The target is a DUF3244 domain-containing protein from Bacteroides.

Target sequence: MKAAVKEKKGTPIKRSPRQQLAHAYLYNNVVSVNINRTIAVINVTITNESTGETVCSETYCNPTYFDIDLSSEDNGNYLIRIETENIFLQGSFSL

Starting minibinder sequence: EYLVRLRIKAKDALELMKKTFAIVKKVAKEEGIKVNVVVFVQRNEEEEPEEEGGEIYGFYTVSMRLPKKLVNKVINSLRNNYEVLSVEAIEEEQ

Computed backbone of the complex, before any changes:
Amino acid sequence: MKAAVKEKKGTPIKRSPRQQLAHAYLYNNVVSVNINRTIAVINVTITNESTGETVCSETYCNPTYFDIDLSSEDNGNYLIRIETENIFLQGSFSL
Amino acid sequence: EYLVRLRIKAKDALELMKKTFAIVKKVAKEEGIKVNVVVFVQRNEEEEPEEEGGEIYGFYTVSMRLPKKLVNKVINSLRNNYEVLSVEAIEEEQ
């Protein structure tokens, strides 16, 4: 505790936003994904956990946002995987 | 709804994701609410894994959007199951 409090600018982990690659919304069986980093290529797969069936397999170039319409898919639990060269993000949701 | 982000120390991303999702569904059932929640888990690459008692632990960000009624119960349940290092909950418009 000193009067001349000087700290390095950008005290990252403590006050920085947790840099997660993506955020998603689920509304009316549409998964909407926002990409929070500049990424050249992202591979996305969605798998029905009950059947093991891949219901979406897409590659996106320079994405910032995309929708995946699952309105024709069965109710149940699903896994979404979002992969880049060096980041792997997994998600769970139900329809 | 609230955007909830937790930084959690855990051994396995998939197990953490599945456990978090199970917690959300259990809490939602207790509150009588159906939820349309996507639970994301991402490993924090900026932090080196830690070894404790022969186990390797990584640092993960868990994020989801939760109805207000579920936020505190989900967070508390996660604190009971994992070492939660930080929590943010931000109210969002839908």

All structures and outcomes described here were computed, and none was measured.

## Variant 1: Q42F

Binding with Q42F was predicted to worsen. On the binder's second strand, Q42 had hydrogen-bonded to the backbone of target L21 and packed against target Q20, I87 and L89. The variant could not be placed reliably, perhaps because phenylalanine is bulkier and lacks the amide for that bond.

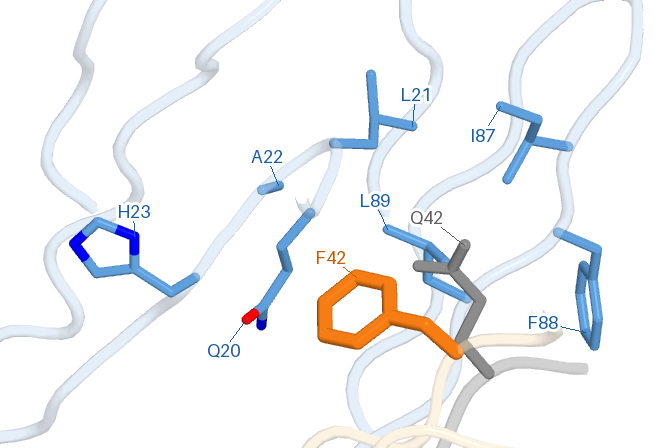
Q42F near target Q20, L21, I87 and L89, with the old side chain gray, the new one orange and target residues blue. Only one of the repeated predictions is pictured each time, with dashes for its possible hydrogen bonds; a bond that most other predictions lack is treated as absent in the text.

## Variant 2: R65K

R65K made the binder a poorer partner in the prediction. R65, on the fourth strand, had both lain against target Y25 and hydrogen-bonded to it. Lysine kept the charge but yielded no dependable complex, suggesting that arginine's reach and flat guanidinium group mattered.

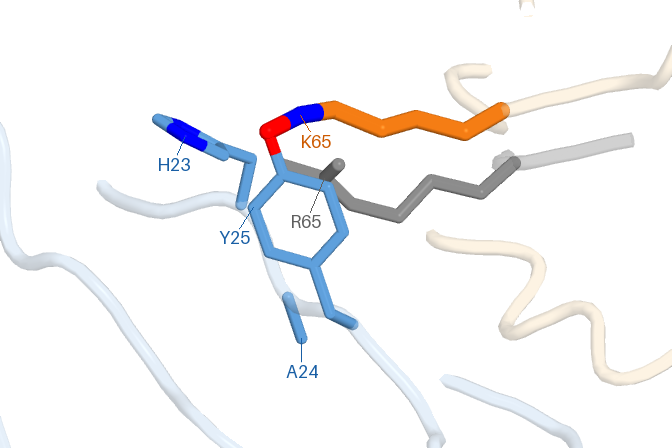
R65K beside target H23, A24 and Y25.

## Variant 3: M17Y

If M17Y were made, binding would probably be compromised. M17, on the first helix, had rested on target L79, Q90, G91 and S92. With tyrosine the binder's position became uncertain; a rigid ring may not have fitted so close to the target's sheet.

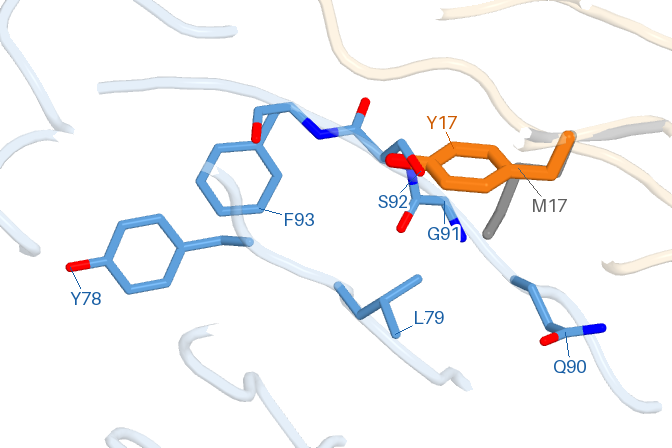
M17Y, overlaid on the earlier pose, near target L79 and Q90 to S92.

## Variant 4: V41F

With V41F, computed binding came out weaker than for the best design so far. The backbone of binder V41 had paired with that of target Q90, joining strand to strand. No convincing complex emerged, possibly because the large ring disturbed the packing that held this strand in position.

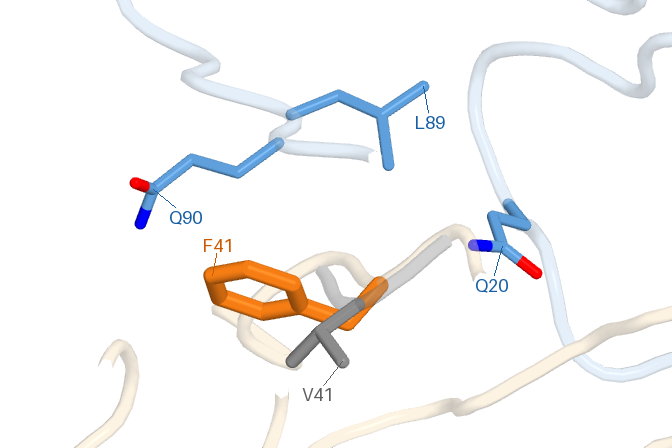
V41F, overlaid on the earlier pose, near target L89 and Q90.

## Variant 5: S86A

Following S86A, predicted binding was essentially unaltered. Neither serine nor alanine made lasting contact with the target from this site on the binder's fifth strand, so the hydroxyl appeared dispensable. The edit was not kept.

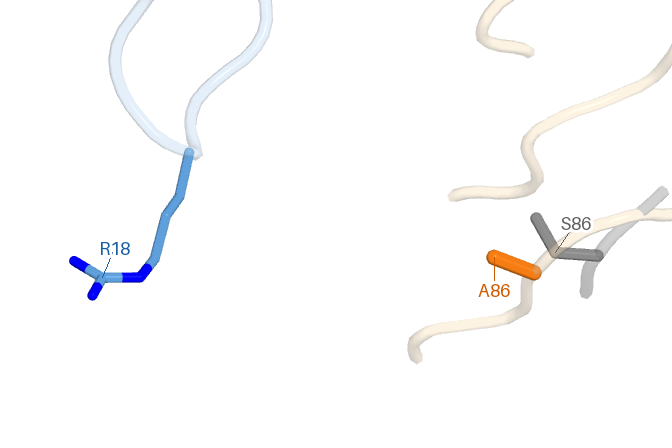
S86A with target R18.

## Variant 6: V41R

Given V41R, the binder was expected to bind less well. Its arrangement on the target, including the backbone pairing with target Q90, could no longer be trusted. Like phenylalanine, arginine is larger than valine and lacks its strand-favoring beta branch, which may explain both results.

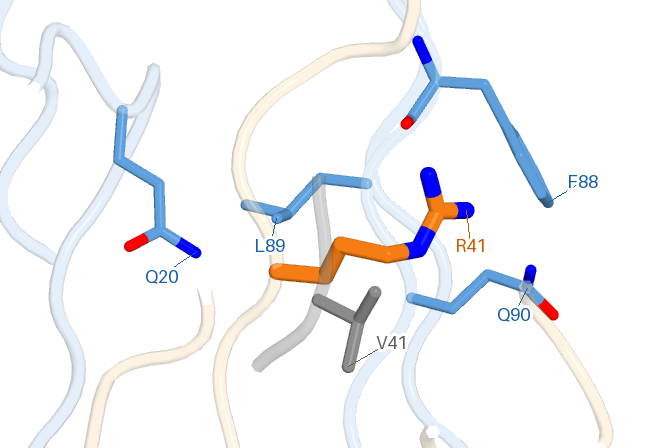
V41R, overlaid on the earlier pose, near target F88, L89 and Q90.

## Variant 7: Q42M, S86N and Q94S

Binding with Q42M, S86N and Q94S worsened in the prediction, and no clear binding mode remained. Binder S86 had stood apart from the target, and Q94, in a loop, had only grazed target Y25. Losing the hydrogen bond from binder Q42 to target L21 was a plausible cause, though not isolated here.

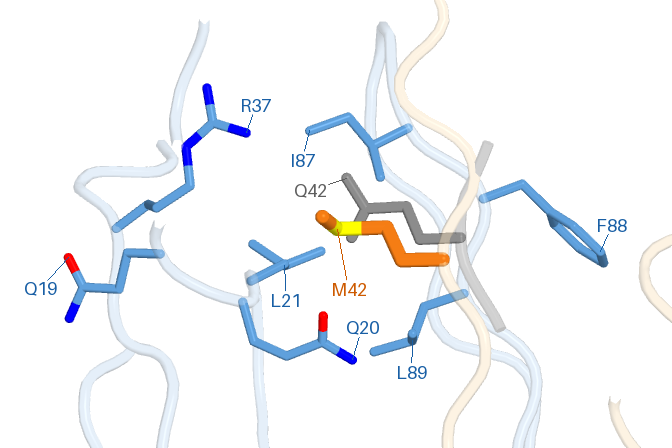
Q42M among target Q20, L21, I87 and L89.

## Variant 8: M17A

M17A made the binder bind better, as modelled. Of methionine's partners, alanine kept only target Q90, and the binder shifted. Its L14 and K18 now packed on target L79, and K18 formed a salt bridge with target E49, while its F40 left target Q90. The small side chain probably let the helix settle more favorably. This became the best design so far.

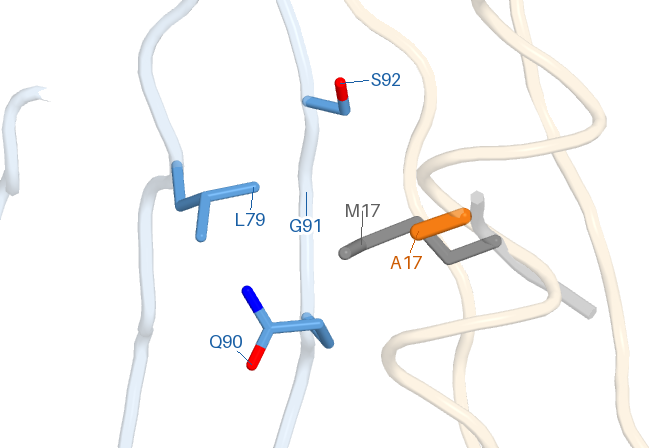
M17A facing target L79, Q90, G91 and S92.

## Variant 9: L14I, Q42M and T61V

If L14I, Q42M and T61V were made, binding would probably be severely compromised. Binder L14 had packed on target L79 and Q90, Q42 had bonded to target L21, and T61, on the fourth strand, had brushed target Q20. The complex became ill-defined, and the edits' separate effects could not be distinguished.

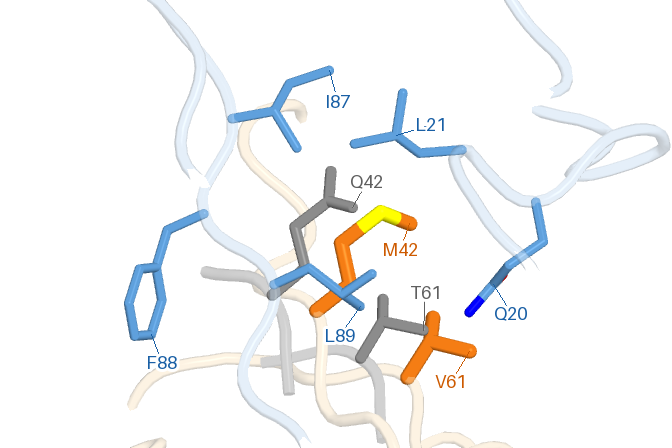
Q42M and T61V near target Q20, L21 and L89.

## Variant 10: Q42M

With Q42M alone, predicted binding came out far weaker than for the best design so far, with no reliable placement. This edit could therefore have accounted for the preceding result. Methionine resembles glutamine in size and might suit target I87 and L89, so the likely deficit was the hydrogen bond to target L21.

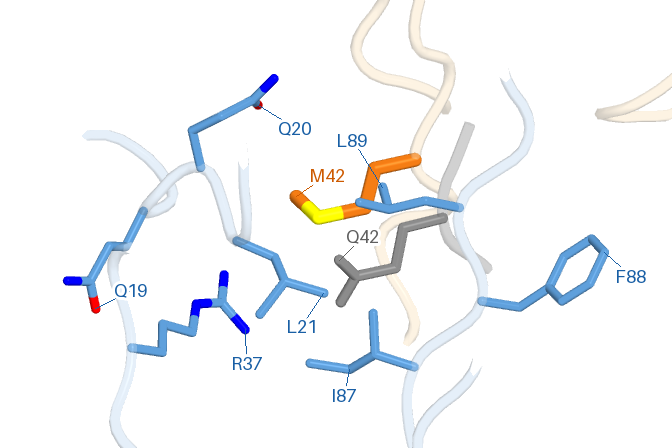
Q42M near target L21, I87 and L89.

## Variant 11: E88R

Following E88R, computed binding was greatly reduced, and the binder found no well-defined position. E88, on its fifth strand, had made no persistent contact with the target, so the contacts did not explain this response to a charge reversal.

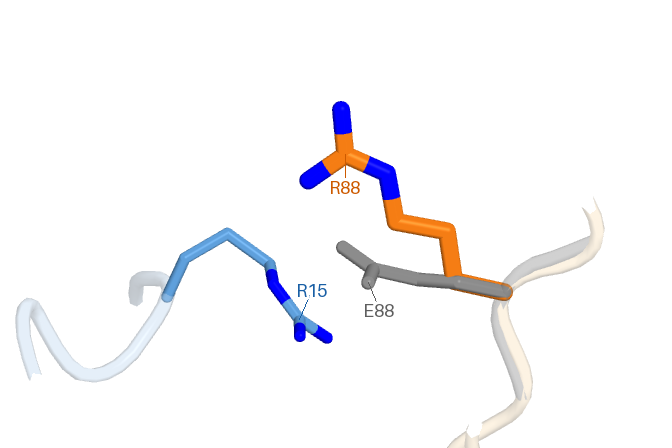
E88R, overlaid on the earlier pose, with target R15.

## Variant 12: F21H

Given F21H, the binder was expected to bind much better. On the first helix, histidine preserved phenylalanine's packing against target S92, F93 and S94 and added hydrogen bonds to both serines. A polar ring seemed to suit these hydroxyl-bearing residues, even though a salt bridge between binder E46 and target R18 was lost. The edit was carried forward.

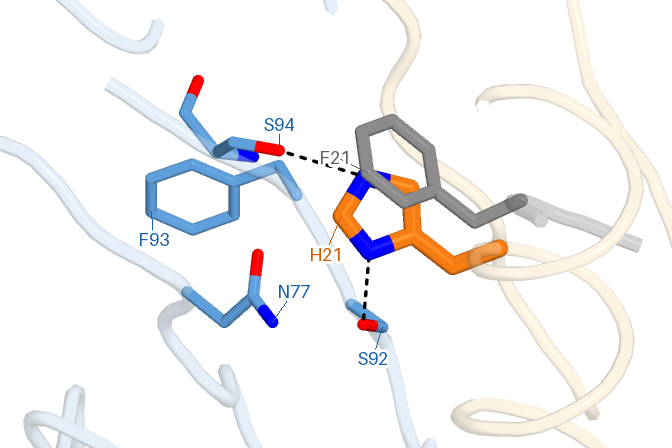
F21H against target S92, F93 and S94.

## Variant 13: L14E, E45A and E46D

Binding with L14E, E45A and E46D was predicted to improve. Binder E14 packed on target L79 and Q90 as leucine had. In the loop after the second strand, A45 gave up a faint touch on target N86, while D46 packed against target R18 and restored the salt bridge. Binder H21 lost its hydrogen bond to target S94. The charge pair may have helped, but no edit was tested alone. All three entered the best design so far.

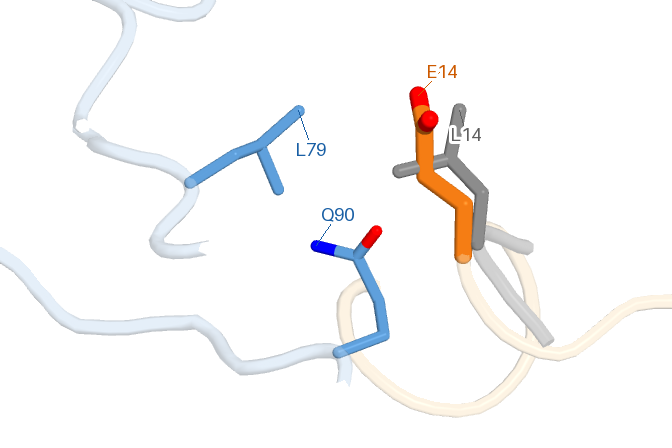
L14E beside target L79 and Q90.

## Variant 14: V39T

V39T made the binder bind worse in the model. On the second strand, threonine retained valine's backbone pairing with target S92 and added a hydrogen bond to that backbone. However, binder H21 switched its hydrogen bond from target S92 to S94 and stopped packing on S94, and binder R65 lost a bond to the backbone of target A24. The new bond apparently did not repay these disturbances.

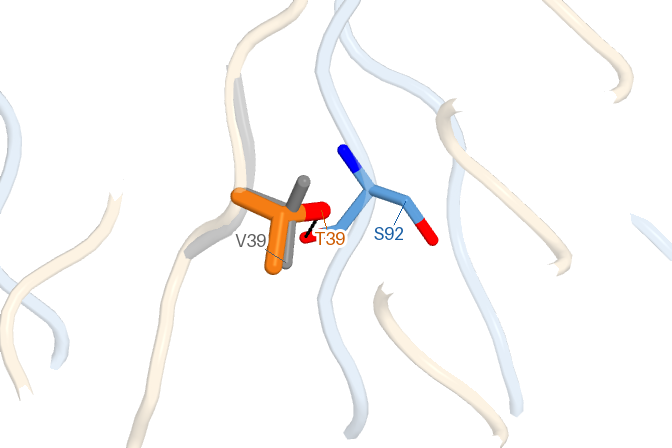
V39T opposite target S92.

## Variant 15: F40E

If F40E were made, binding would probably be badly compromised. From the binder's second strand, F40 had nestled among target A22, H23, A24, I80, I82, L89 and G91. The variant bound differently, with glutamate packing on target Q20, I87 and L89, hydrogen-bonding to the L21 backbone and forming a salt bridge with R37. The largely nonpolar pocket presumably could not accommodate a charge.

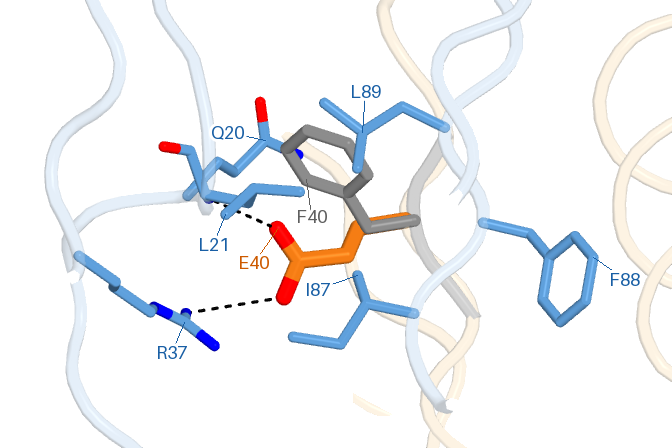
F40E, with the two binders superimposed, near target Q20, L21, R37 and L89.

## Variant 16: V39N, V41Y and E92M

With V39N, V41Y and E92M, modelled binding came out far weaker than for the best design so far, and no credible complex formed. Binder E92, in a loop, had scarcely reached target Y25, whereas the valines had paired with target S92 and Q90. Disruption of that pairing seemed likely, consistent with earlier edits there, but no single edit could be blamed.

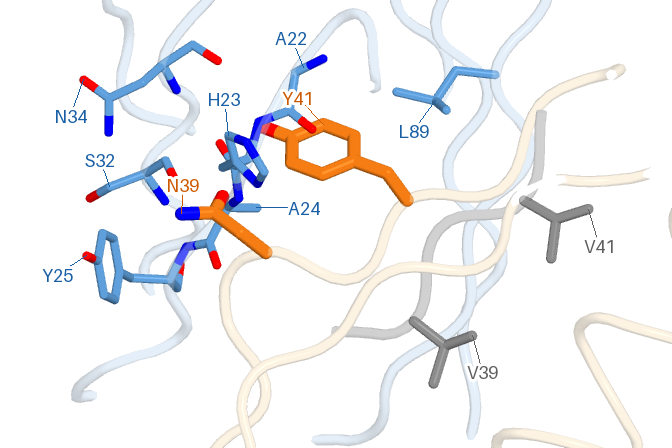
V41Y and V39N, overlaid on the earlier pose, near target H23, Y25 and L89.

## Variant 17: K18Q, H21L and Q42E

Following K18Q, H21L and Q42E, predicted binding was reduced. Binder Q18 made a hydrogen bond to target E49 in place of the salt bridge. The leucine still packed on target S92 and F93 but lost histidine's hydrogen bond. Binder E42 kept target I87 and L89 but no longer bonded to target L21. The salt bridge to target R18 also disappeared. These losses probably together outweighed new hydrogen bonds from binder A17 and K25 to target S92 and S94.

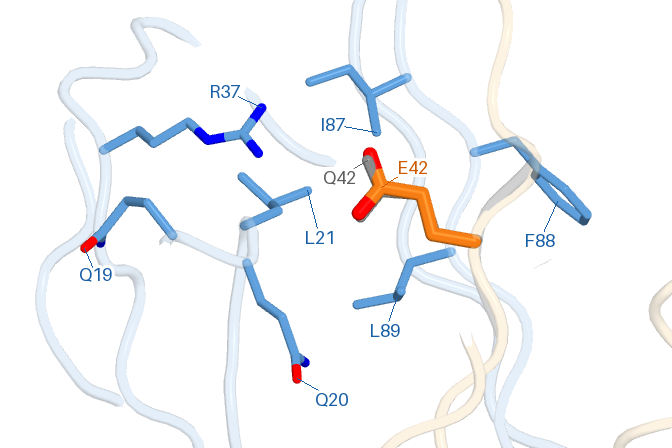
Q42E among target Q20, L21, I87 and L89.

## Variant 18: A13R

Given A13R, the binder was expected to bind about as well as before. On the first helix, alanine had only skimmed target Q90, whereas arginine lay against it and target F88. Binder Q42 gained a hydrogen bond to the backbone of target Q19, but binder R65 lost its bond to target A24. Gains and losses may have cancelled, and the edit was not kept.

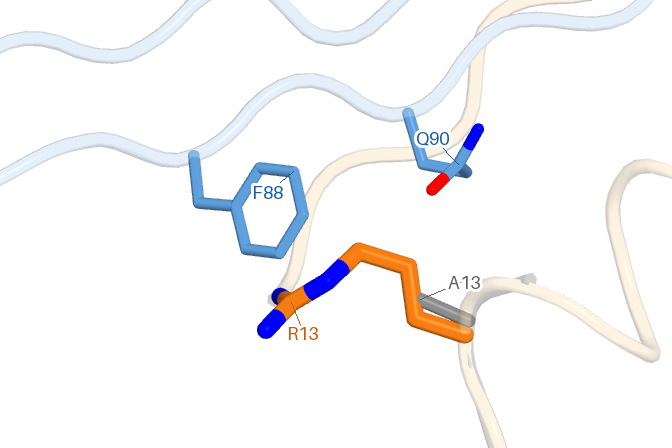
A13R beside target F88 and Q90.

## Variant 19: Q42K, D46E and V62L

Binding with Q42K, D46E and V62L was predicted to worsen sharply, leaving the binder's placement unresolved. Binder Q42 had bonded to target L21, D46 had paired with target R18, and V62, on the fourth strand, had made marginal contact with target Q20. Earlier results cast suspicion on Q42K, although it was not tested alone.

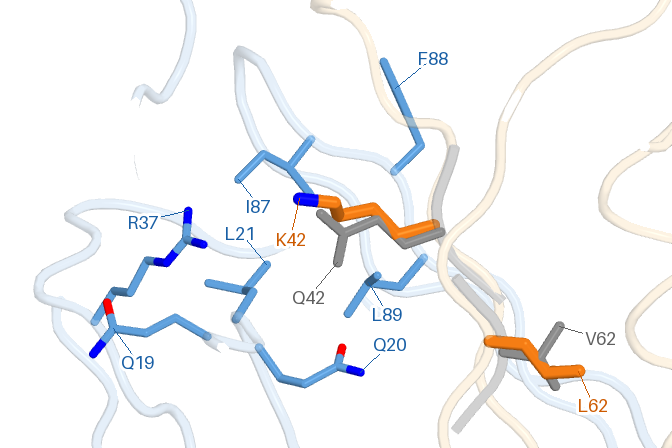
Q42K and V62L near target Q20, L21 and L89.

## What the target wants

The best design overall was variant 13, which carried M17A, F21H, L14E, E45A and E46D. It had a confidently modelled interface and was predicted to bind far better than the starting design.

Final sequence: EYLVRLRIKAKDAEELAKKTHAIVKKVAKEEGIKVNVVVFVQRNADEEPEEEGGEIYGFYTVSMRLPKKLVNKVINSLRNNYEVLSVEAIEEEQ

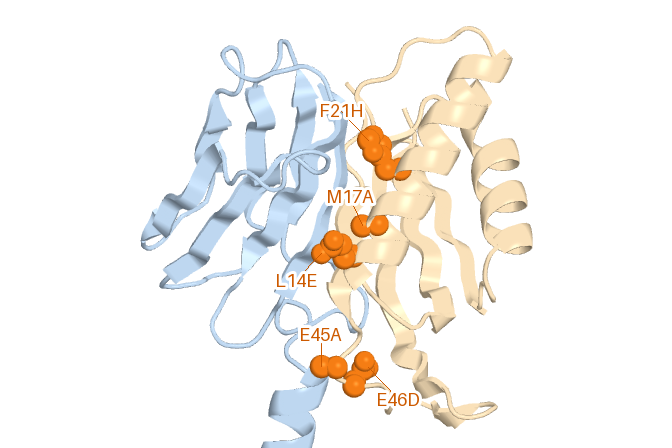
The final complex, with the target pale blue, the binder pale orange and side chains that differ from the start as orange spheres.

The predictions favored a binder strand that extended the target's sheet, with valines at 39 and 41 pairing through their backbones with target S92 and Q90. Between them, binder F40 supplied a large nonpolar ring for the pocket around target A24, I80, I82 and L89. Binder position 42 favored glutamine, whose amide reached the backbone of target L21.

On the binder's helix, the predictions favored a small residue at 17 and a hydrogen-bonding ring at 21, facing target S92 to S94. Binder position 65 preferred arginine beside target Y25. Salt bridges from binder K18 and D46 to target E49 and R18 accompanied the gains, though their individual worth was not established.

The predictions argued against bulk at binder positions 17 and 41, charge at 40, polar replacements at 39, nonpolar replacements at 42, and the charge reversal E88R.